The target is a chemoreceptor zinc-binding domain-containing protein from Candidatus Competibacteraceae.

Target sequence: MPQLINQFINAHLQWISKLTASIYGGQIPDRDTASVDNVCALGKWIHGEGNQLHGNVKGFAELREKHRQFHLAVGQVIDLVNANKVDEAKVEMASGKFRQISGEVVNLLSRLRNSIKGVDMAQ

Starting antibody Fv, with heavy (HC) and light (LC) chains each numbered sequentially: VH: EVKLVESGGGLVKPGGSLKLSCAASGFTISNYWMSWVRQTPEKRLEWVATILRNGGNTYSLDSVKGRFTFFRDNARNTLYLQMSSLRSEDTAMYFCSRLLEFGGSDYWGQGTLVTVSS VL: DVLMTQTPLSLPVGLGDQASISCRSSQSLLFVGIYNILEWYLQKPGQSPKLLIYKASSRDSGVPDRFSGSGSGTDFTLKISRVEAEDLGVYYCFQSEFTPYTFGGGTKLEIK

Predicted structure:
């Protein structure tokens, strides 16, 4: 389980890498696939086995919602890049809602990893 | 297998015009950002322009705005640079390049020489 | 405009020596705290430039591992651990974070 959460964190960070690459001239991810929260490995787990086993665990519903918001923000960045508005895409990545949502997803995944190890991160 | 070939350079008087071509093979230019970079007789490299996908925005030096026009012909897989009101400081070897992710230019043509002289 | 300052201008070396080339930018090239938008190119005599390093430290495909890039923000270094004859030429750093995008003045690597 903690190894699986680490894989989800790594996949999330790869999205930041993919979007940044596209802002600087690289391949643009597919908008329809990237903007939905049920295609990536974490999304499949959240809507499947993760929900069945851990749906009532503290923070799971919040993770699900923030992950959905993250993929909507990914879609918005892709829309800007496809419209050749790369300077606006840079702002979204650096200081916009994308940056905030990305940080919250990583935080929630880290808390879930610690809770599964029997370590509960007190407030 | 990726190849870029520039052409259209030559000797021209100040105030004159030239049209440079960058013919691409081994990839589809509409999928990539493309750049023009020039090298002066003093061997300084100077970025001239980056042309975004599919006739989108073009970033260029302020000194060439209004004088240089950048455009693509996707059907011919060719990038063009129309130069007008040429000045002696435009004398350079002109390269086109394909941009890789994160801004790197992974393939360059051999260049075409533009000489602006009386 | 971002000024890119390379040192030294000329670097004479013996074959097999280590070489180190510095590039300093007048503004930070670090995007989102992670990615330095800086490249290194080699131009051999009579040839067009060739990409060696992008993102300050990532080697392009086919570039030997004796080339390494390091640094962040405003200070960057290209190292060649064992110089070979095919490494001779002019090295340029380049930033594409701020328009106009700018090259360093070049460092000529040559046999002493």
């Amino acid at each position: 389980m903690p190894q699986l959460i680490n894989q989800f964190i790594n996949a999330h960070l790869q999205w930041i890498s993919k979007l940044t690459a596209s802002i600087y001239g690289g391949q643009i991810p597919d908008r329809d696939t990237a903007s939905v929260d049920n295609v990536c490995a974490l999304g499949k787990w959240i809507h499947g086995e993760g929900n069945q086993l851990h749906g009532n665990v503290k923070g799971f519903a919040e993770l699900r919602e923030k992950h959905r918001q993250f993929h909507l923000a990914v879609g918005q960045v892709i829309d800007l890049v496809n419209a050749n508005k790369v300077d606006e895409a840079k702002v979204e990545m650096a200081s916009g809602k994308f940056r905030q949502i990305s940080g919250e997803v990583v935080n929630l995944l880290s808390r879930l990893r610690n809770s599964i190890k029997g370590v509960d991160m007190a407030q | 297998e990726v190849k870029l070939v520039e052409s259209g350079g030559g000797l021209v008087k100040p105030g004159g015009s030239l049209k440079l071509s960058c013919a691409a093979s081994g990839f589809t230019i509409s999928n990539y950002w493309m750049s023009w970079v020039r090298q002066t007789p003093e061997k300084r490299l100077e970025w001239v322009a980056t042309i975004l996908r599919n006739g989108g925005n073009t970033y260029s030096l302020d000194s060439v705005k209004g004088r240089f026009t950048f455009f693509r012909d996707n059907a011919r897989n060719t990038l063009y640079l129309q130069m007008s009101s040429l000045r002696s400081e435009d004398t350079a070897m002109y390269f086109c390049s394909r941009l890789l992710e994160f801004g790197g230019s992974d393939y360059w043509g051999q260049g075409t020489l533009v000489t602006v002289s009386s | 405009d971002v000024l890119m300052t390379q040192t030294p201008l000329s670097l004479p070396v013996g074959l097999g020596d280590q070489a180190s080339i510095s590039c300093r930018s007048s503004q930070s090239l670090l995007f989102v705290g992670i990615y330095n938008i800086l490249e290194w190119y080699l131009q051999k005599p009579g040839q067009s430039p060739k990409l060696l390093i992008y993102k300050a430290s990532s080697r392009d495909s086919g570039v030997p591992d004796r080339f390494s890039g390091s640094g962040s923000g405003t200070d960057f270094t290209l190292k060649i651990s064992r110089v070979e004859a095919e490494d001779l030429g002019v090295y340029y750093c380049f930033q594409s974070e701020f328009t106009p995008y700018t090259f360093g003045g070049g460092t000529k690597l040559e046999i002493k």

All structures and binding effects here come from computation rather than measurement.

## Mutant 1

What does LC Y35F, in CDR-L1, do to the starting design?

Predicted affinity rises, and this becomes the working design. The tyrosine lies against target S17 and T20; phenylalanine keeps both and also reaches I16. Dropping the hydroxyl may let the ring settle closer to that nonpolar side chain.

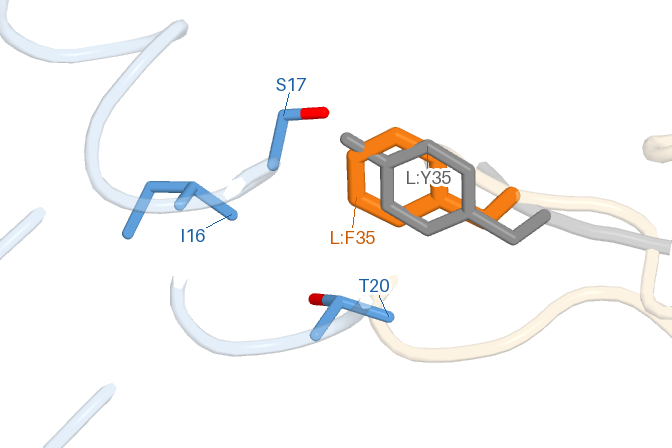
LC Y35F beside target I16, S17 and T20, with the old side chain gray, the new one orange and target residues blue. The close-ups each come from a single predicted structure, whose polar contacts are dashed; the text follows the consensus of the predictions, so the two can differ.

## Mutant 2

What happens when HC F102I in CDR-H3 joins LC F31L and I37V in CDR-L1?

Predicted affinity falls sharply. HC F102 normally covers target T20 and A21, LC F31 spans T20, Y24, K90 and M93, and LC I37 meets Y24. Shrinking them all plausibly hollows out the interface, but the mutant cannot be placed reliably, so the cause is uncertain.

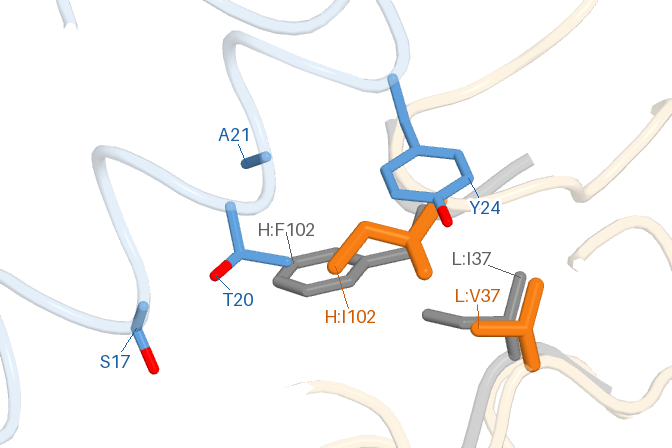
HC F102I and LC I37V with target S17, T20, A21 and Y24.

## Mutant 3

How does CDR-L1 respond to LC F31W, V32I and F35N together?

The set is predicted to be severely damaging. LC W31 gains target A94 but loses Y24 and M93, while LC I32 adds I16 to valine's contacts with M93 and A94. LC N35 gives up I16 and S17, keeping only T20. Poorer aromatic packing may be responsible, though no mutation can be singled out.

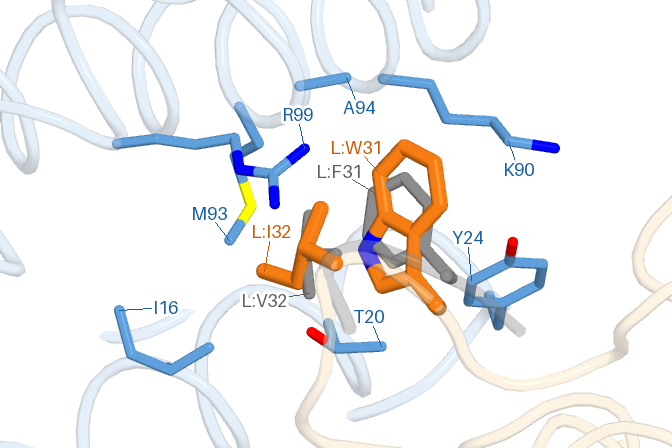
LC F31W and V32I among target I16, T20, Y24, K90, M93, A94 and R99.

## Mutant 4

What is the effect of LC E97M in CDR-L3?

Predicted affinity falls. Glutamate hydrogen-bonds to target Y24 and forms a salt bridge with K90. Uncharged methionine does neither, retaining only a backbone hydrogen bond to K90. Losing these side-chain interactions together probably explains the decline.

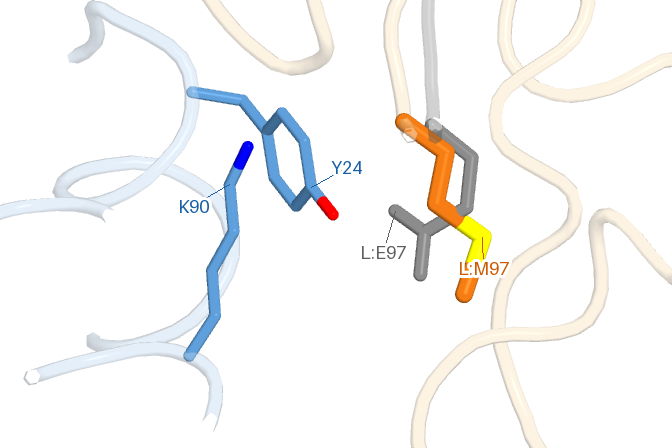
LC E97M beside target Y24 and K90.

## Mutant 5

How does HC N57E, in CDR-H2, compare with the working design?

It is predicted to be tolerated, but is not kept. Asparagine hydrogen-bonds to the backbone of target N84, whereas glutamate, which has no side-chain donor, only grazes that residue. The bond apparently contributes little.

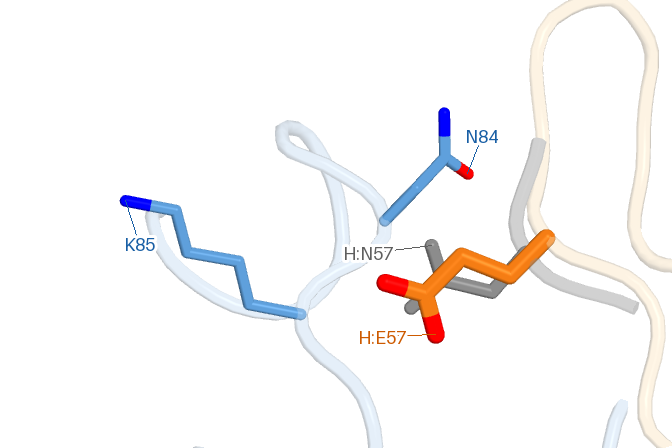
HC N57E near target N84 and K85.

## Mutant 6

What follows from HC R53S in CDR-H2 with HC F102L and G103D in CDR-H3?

A steep fall in affinity is predicted. In the working design, HC R53 hydrogen-bonds to the backbone of target G25 and G26, HC F102 covers T20 and A21, and HC G103 sits near Y24. Serine is much shorter, leucine lacks the ring, and aspartate adds bulk and charge. Without a dependable model of the complex, these remain possible causes only.

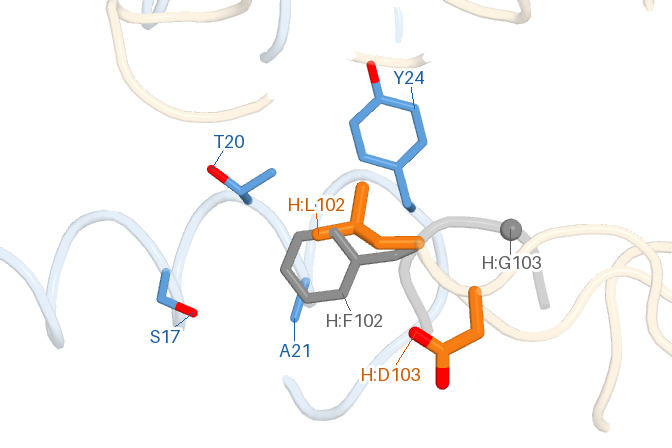
HC F102L and G103D with target S17, T20, A21 and Y24.

## Mutant 7

How does CDR-H3 fare with HC L99I, L100S and E101D?

The combination is predicted to be advantageous, and all three mutations enter the working design. HC I99 brushes target Y24 and G25, where leucine made no lasting contact. HC S100 stays loosely near G25 and G26 and now skims Y24, while HC D101 touches A21 as glutamate did. HC Y59 loses contact with target D87, and HC F102 loses a backbone hydrogen bond to Y24. These contacts do not explain the gain, and no single mutation earns the credit.

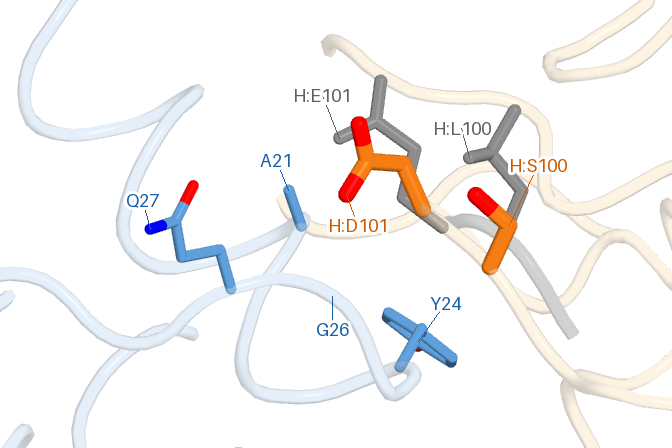
HC E101D and L100S near target A21, Y24, G26 and Q27.

## Mutant 8

What does HC N57T change in CDR-H2?

Predicted affinity holds steady, and asparagine stays. The shorter threonine loosens the contact with target N84. As with glutamate, the position seems peripheral.

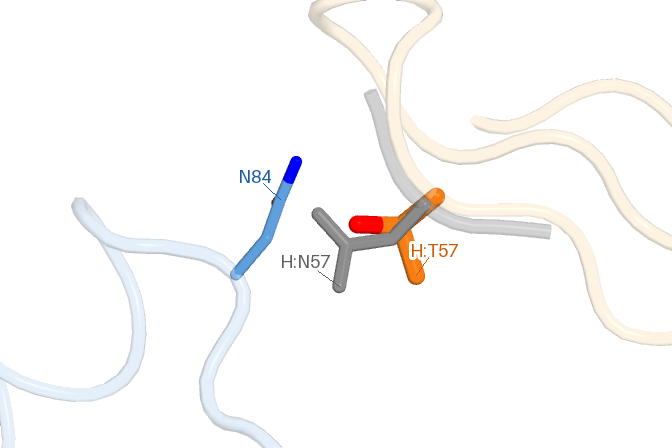
HC N57T beside target N84.

## Mutant 9

What does HC R53L do in the same loop?

This mutation is predicted to be damaging. Arginine donates hydrogen bonds to the backbone of target G25 and G26, rests against I28, and bonds to N84 through its own backbone. Leucine merely skims I28 and N84. The exposed backbone of this target loop probably calls for a long donor side chain.

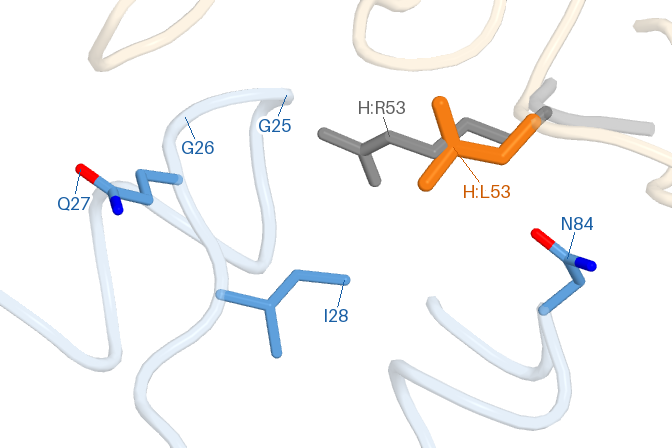
HC R53L with target G25, G26, Q27, I28 and N84.

## Mutant 10

What is the result of HC F102L alone in CDR-H3?

Predicted affinity drops. Phenylalanine lies over target T20 and A21, but leucine finds no lasting partner. The loop also shifts: HC D101 leaves A21 for Q27, and HC G103 loses its backbone hydrogen bond to Y24. The broad ring may hold CDR-H3 against the target helix.

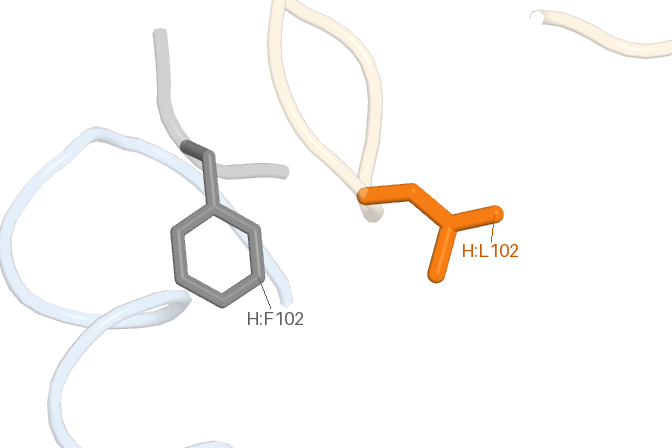
HC F102L, with the old binder laid onto the new pose and no target residue close enough to draw.

## Mutant 11

How do HC R53T (CDR-H2), HC I99Y (CDR-H3) and LC F31M (CDR-L1) act together?

They are predicted to be highly damaging. HC T53 loses the hydrogen bonds to target G25 and G26, while HC Y99 remains as marginal as isoleucine. LC M31 keeps Y24 and K90 but releases T20 and M93, and the salt bridge from LC E97 to K90 disappears. Weakening both chains' hold at once may account for the large decline.

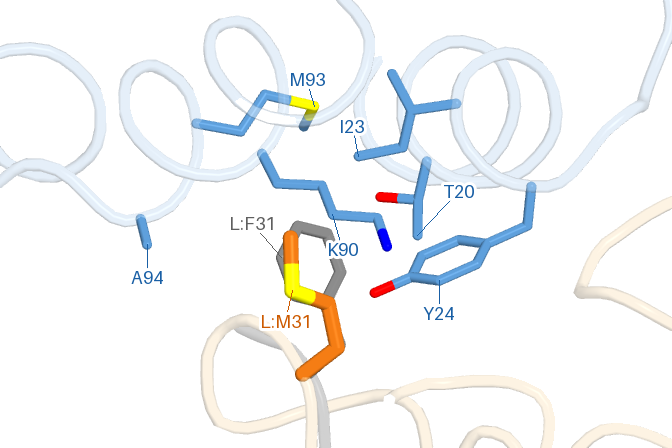
LC F31M among target T20, I23, Y24, K90, M93 and A94.

## Mutant 12

What comes of HC S100D and F102Y in CDR-H3 plus LC F31L in CDR-L1?

Predicted affinity falls a long way. HC D100 stays at the fringe, and HC Y102 keeps target T20 and A21 while adding hydrogen bonds to S17. LC L31, however, retains only Y24, and LC E97 again loses its salt bridge. The missing LC ring is a plausible cause, though it is not tested alone.

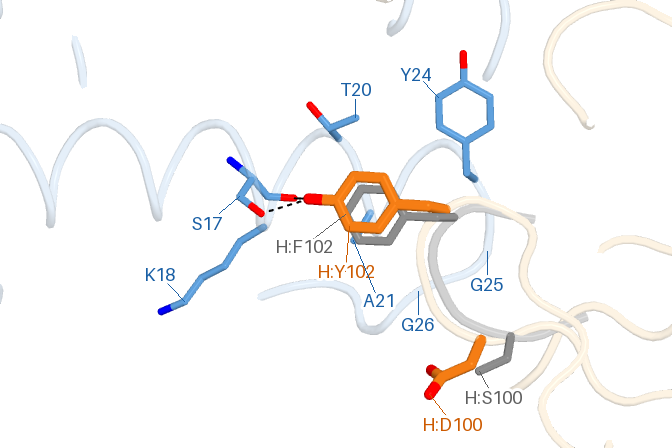
HC F102Y and S100D with target S17, K18, T20, A21, Y24, G25 and G26.

## Mutant 13

What does HC F102T do in CDR-H3?

The model predicts it to be damaging. Threonine leaves target T20 and only grazes A21 and G26. Neighboring residues shift much as they do with leucine, suggesting that neither smaller side chain, polar or nonpolar, replaces the ring.

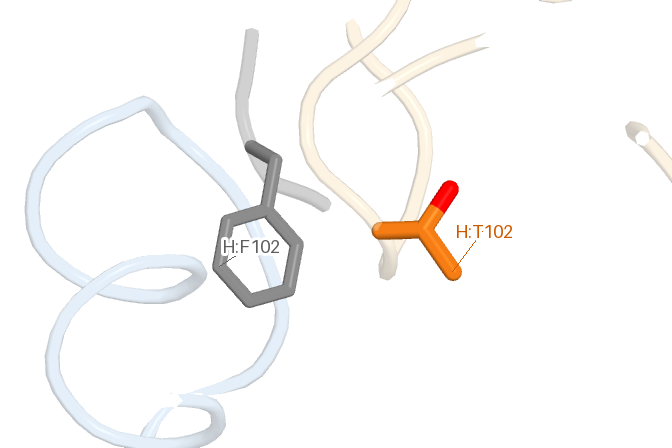
HC F102T, with the old binder superposed on the new pose and no target residue near enough to show.

## Mutant 14

What about HC I99T and D101G in CDR-H3 with LC F35D in CDR-L1?

Predicted affinity is essentially unchanged, and the set is not adopted. HC T99 settles against target G25, while HC G101 has only a faint contact with A21. LC D35 trades the ring's packing for a hydrogen bond to S17, and LC I34 picks up I16. Gains may offset losses, which include the LC E97 salt bridge.

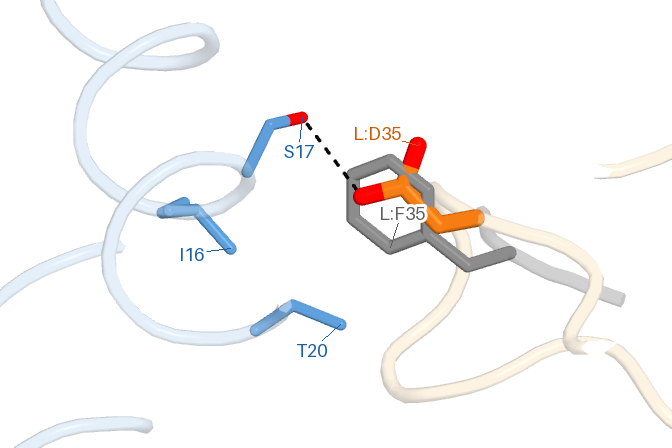
LC F35D beside target I16, S17 and T20.

## Mutant 15

How does HC D101Y fare in CDR-H3?

Tyrosine is predicted to be tolerated, and the working design stands. It abandons aspartate's contact with target A21 and finds no stable replacement, so that contact seems dispensable.

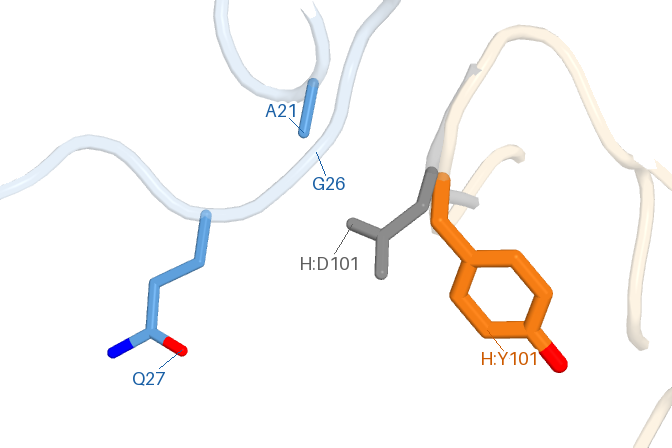
HC D101Y near target A21, G26 and Q27.

## The resulting design

Mutant 7 is the best overall, carrying LC Y35F and HC L99I, L100S and E101D. Its predicted affinity is far above the starting design's, with moderate confidence in the modelled interface.

Final sequence: VH: EVKLVESGGGLVKPGGSLKLSCAASGFTISNYWMSWVRQTPEKRLEWVATILRNGGNTYSLDSVKGRFTFFRDNARNTLYLQMSSLRSEDTAMYFCSRISDFGGSDYWGQGTLVTVSS VL: DVLMTQTPLSLPVGLGDQASISCRSSQSLLFVGIFNILEWYLQKPGQSPKLLIYKASSRDSGVPDRFSGSGSGTDFTLKISRVEAEDLGVYYCFQSEFTPYTFGGGTKLEIK

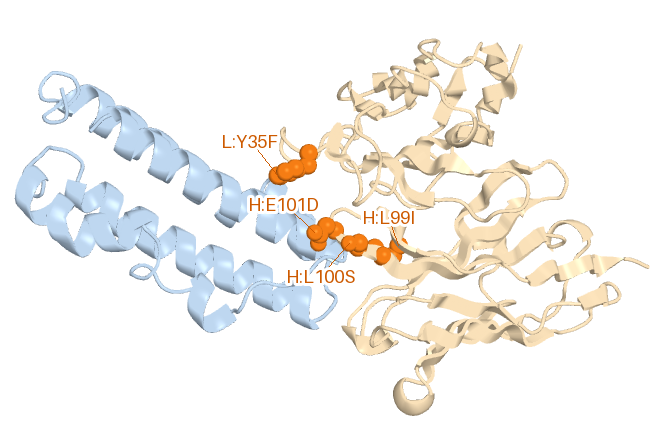
The final complex, with the target pale blue, the binder pale orange and side chains that differ from the start as orange spheres.

The predictions favor aromatic rings against the target's helices: HC F102 over T20 and A21, and LC F31 across T20, Y24, K90 and M93. Evidence for LC F31 is indirect, since it changes only in combinations, all of which fare much worse. At LC 35, phenylalanine is preferred to tyrosine, although aspartate is tolerated in one combination. HC W33 also lies against target I23, Y24, G25 and V86, but is never varied.

The favored polar anchors are HC R53, a long donor for the backbone of target G25 and G26, and LC E97, an acid facing target Y24 and K90. HC 57 and 101 accept varied side chains, and the I99, S100 and D101 combination suits CDR-H3. The predictions argue against smaller, nonaromatic residues at HC 102, nonpolar replacements for either polar anchor, and giving up the phenylalanine at LC 31.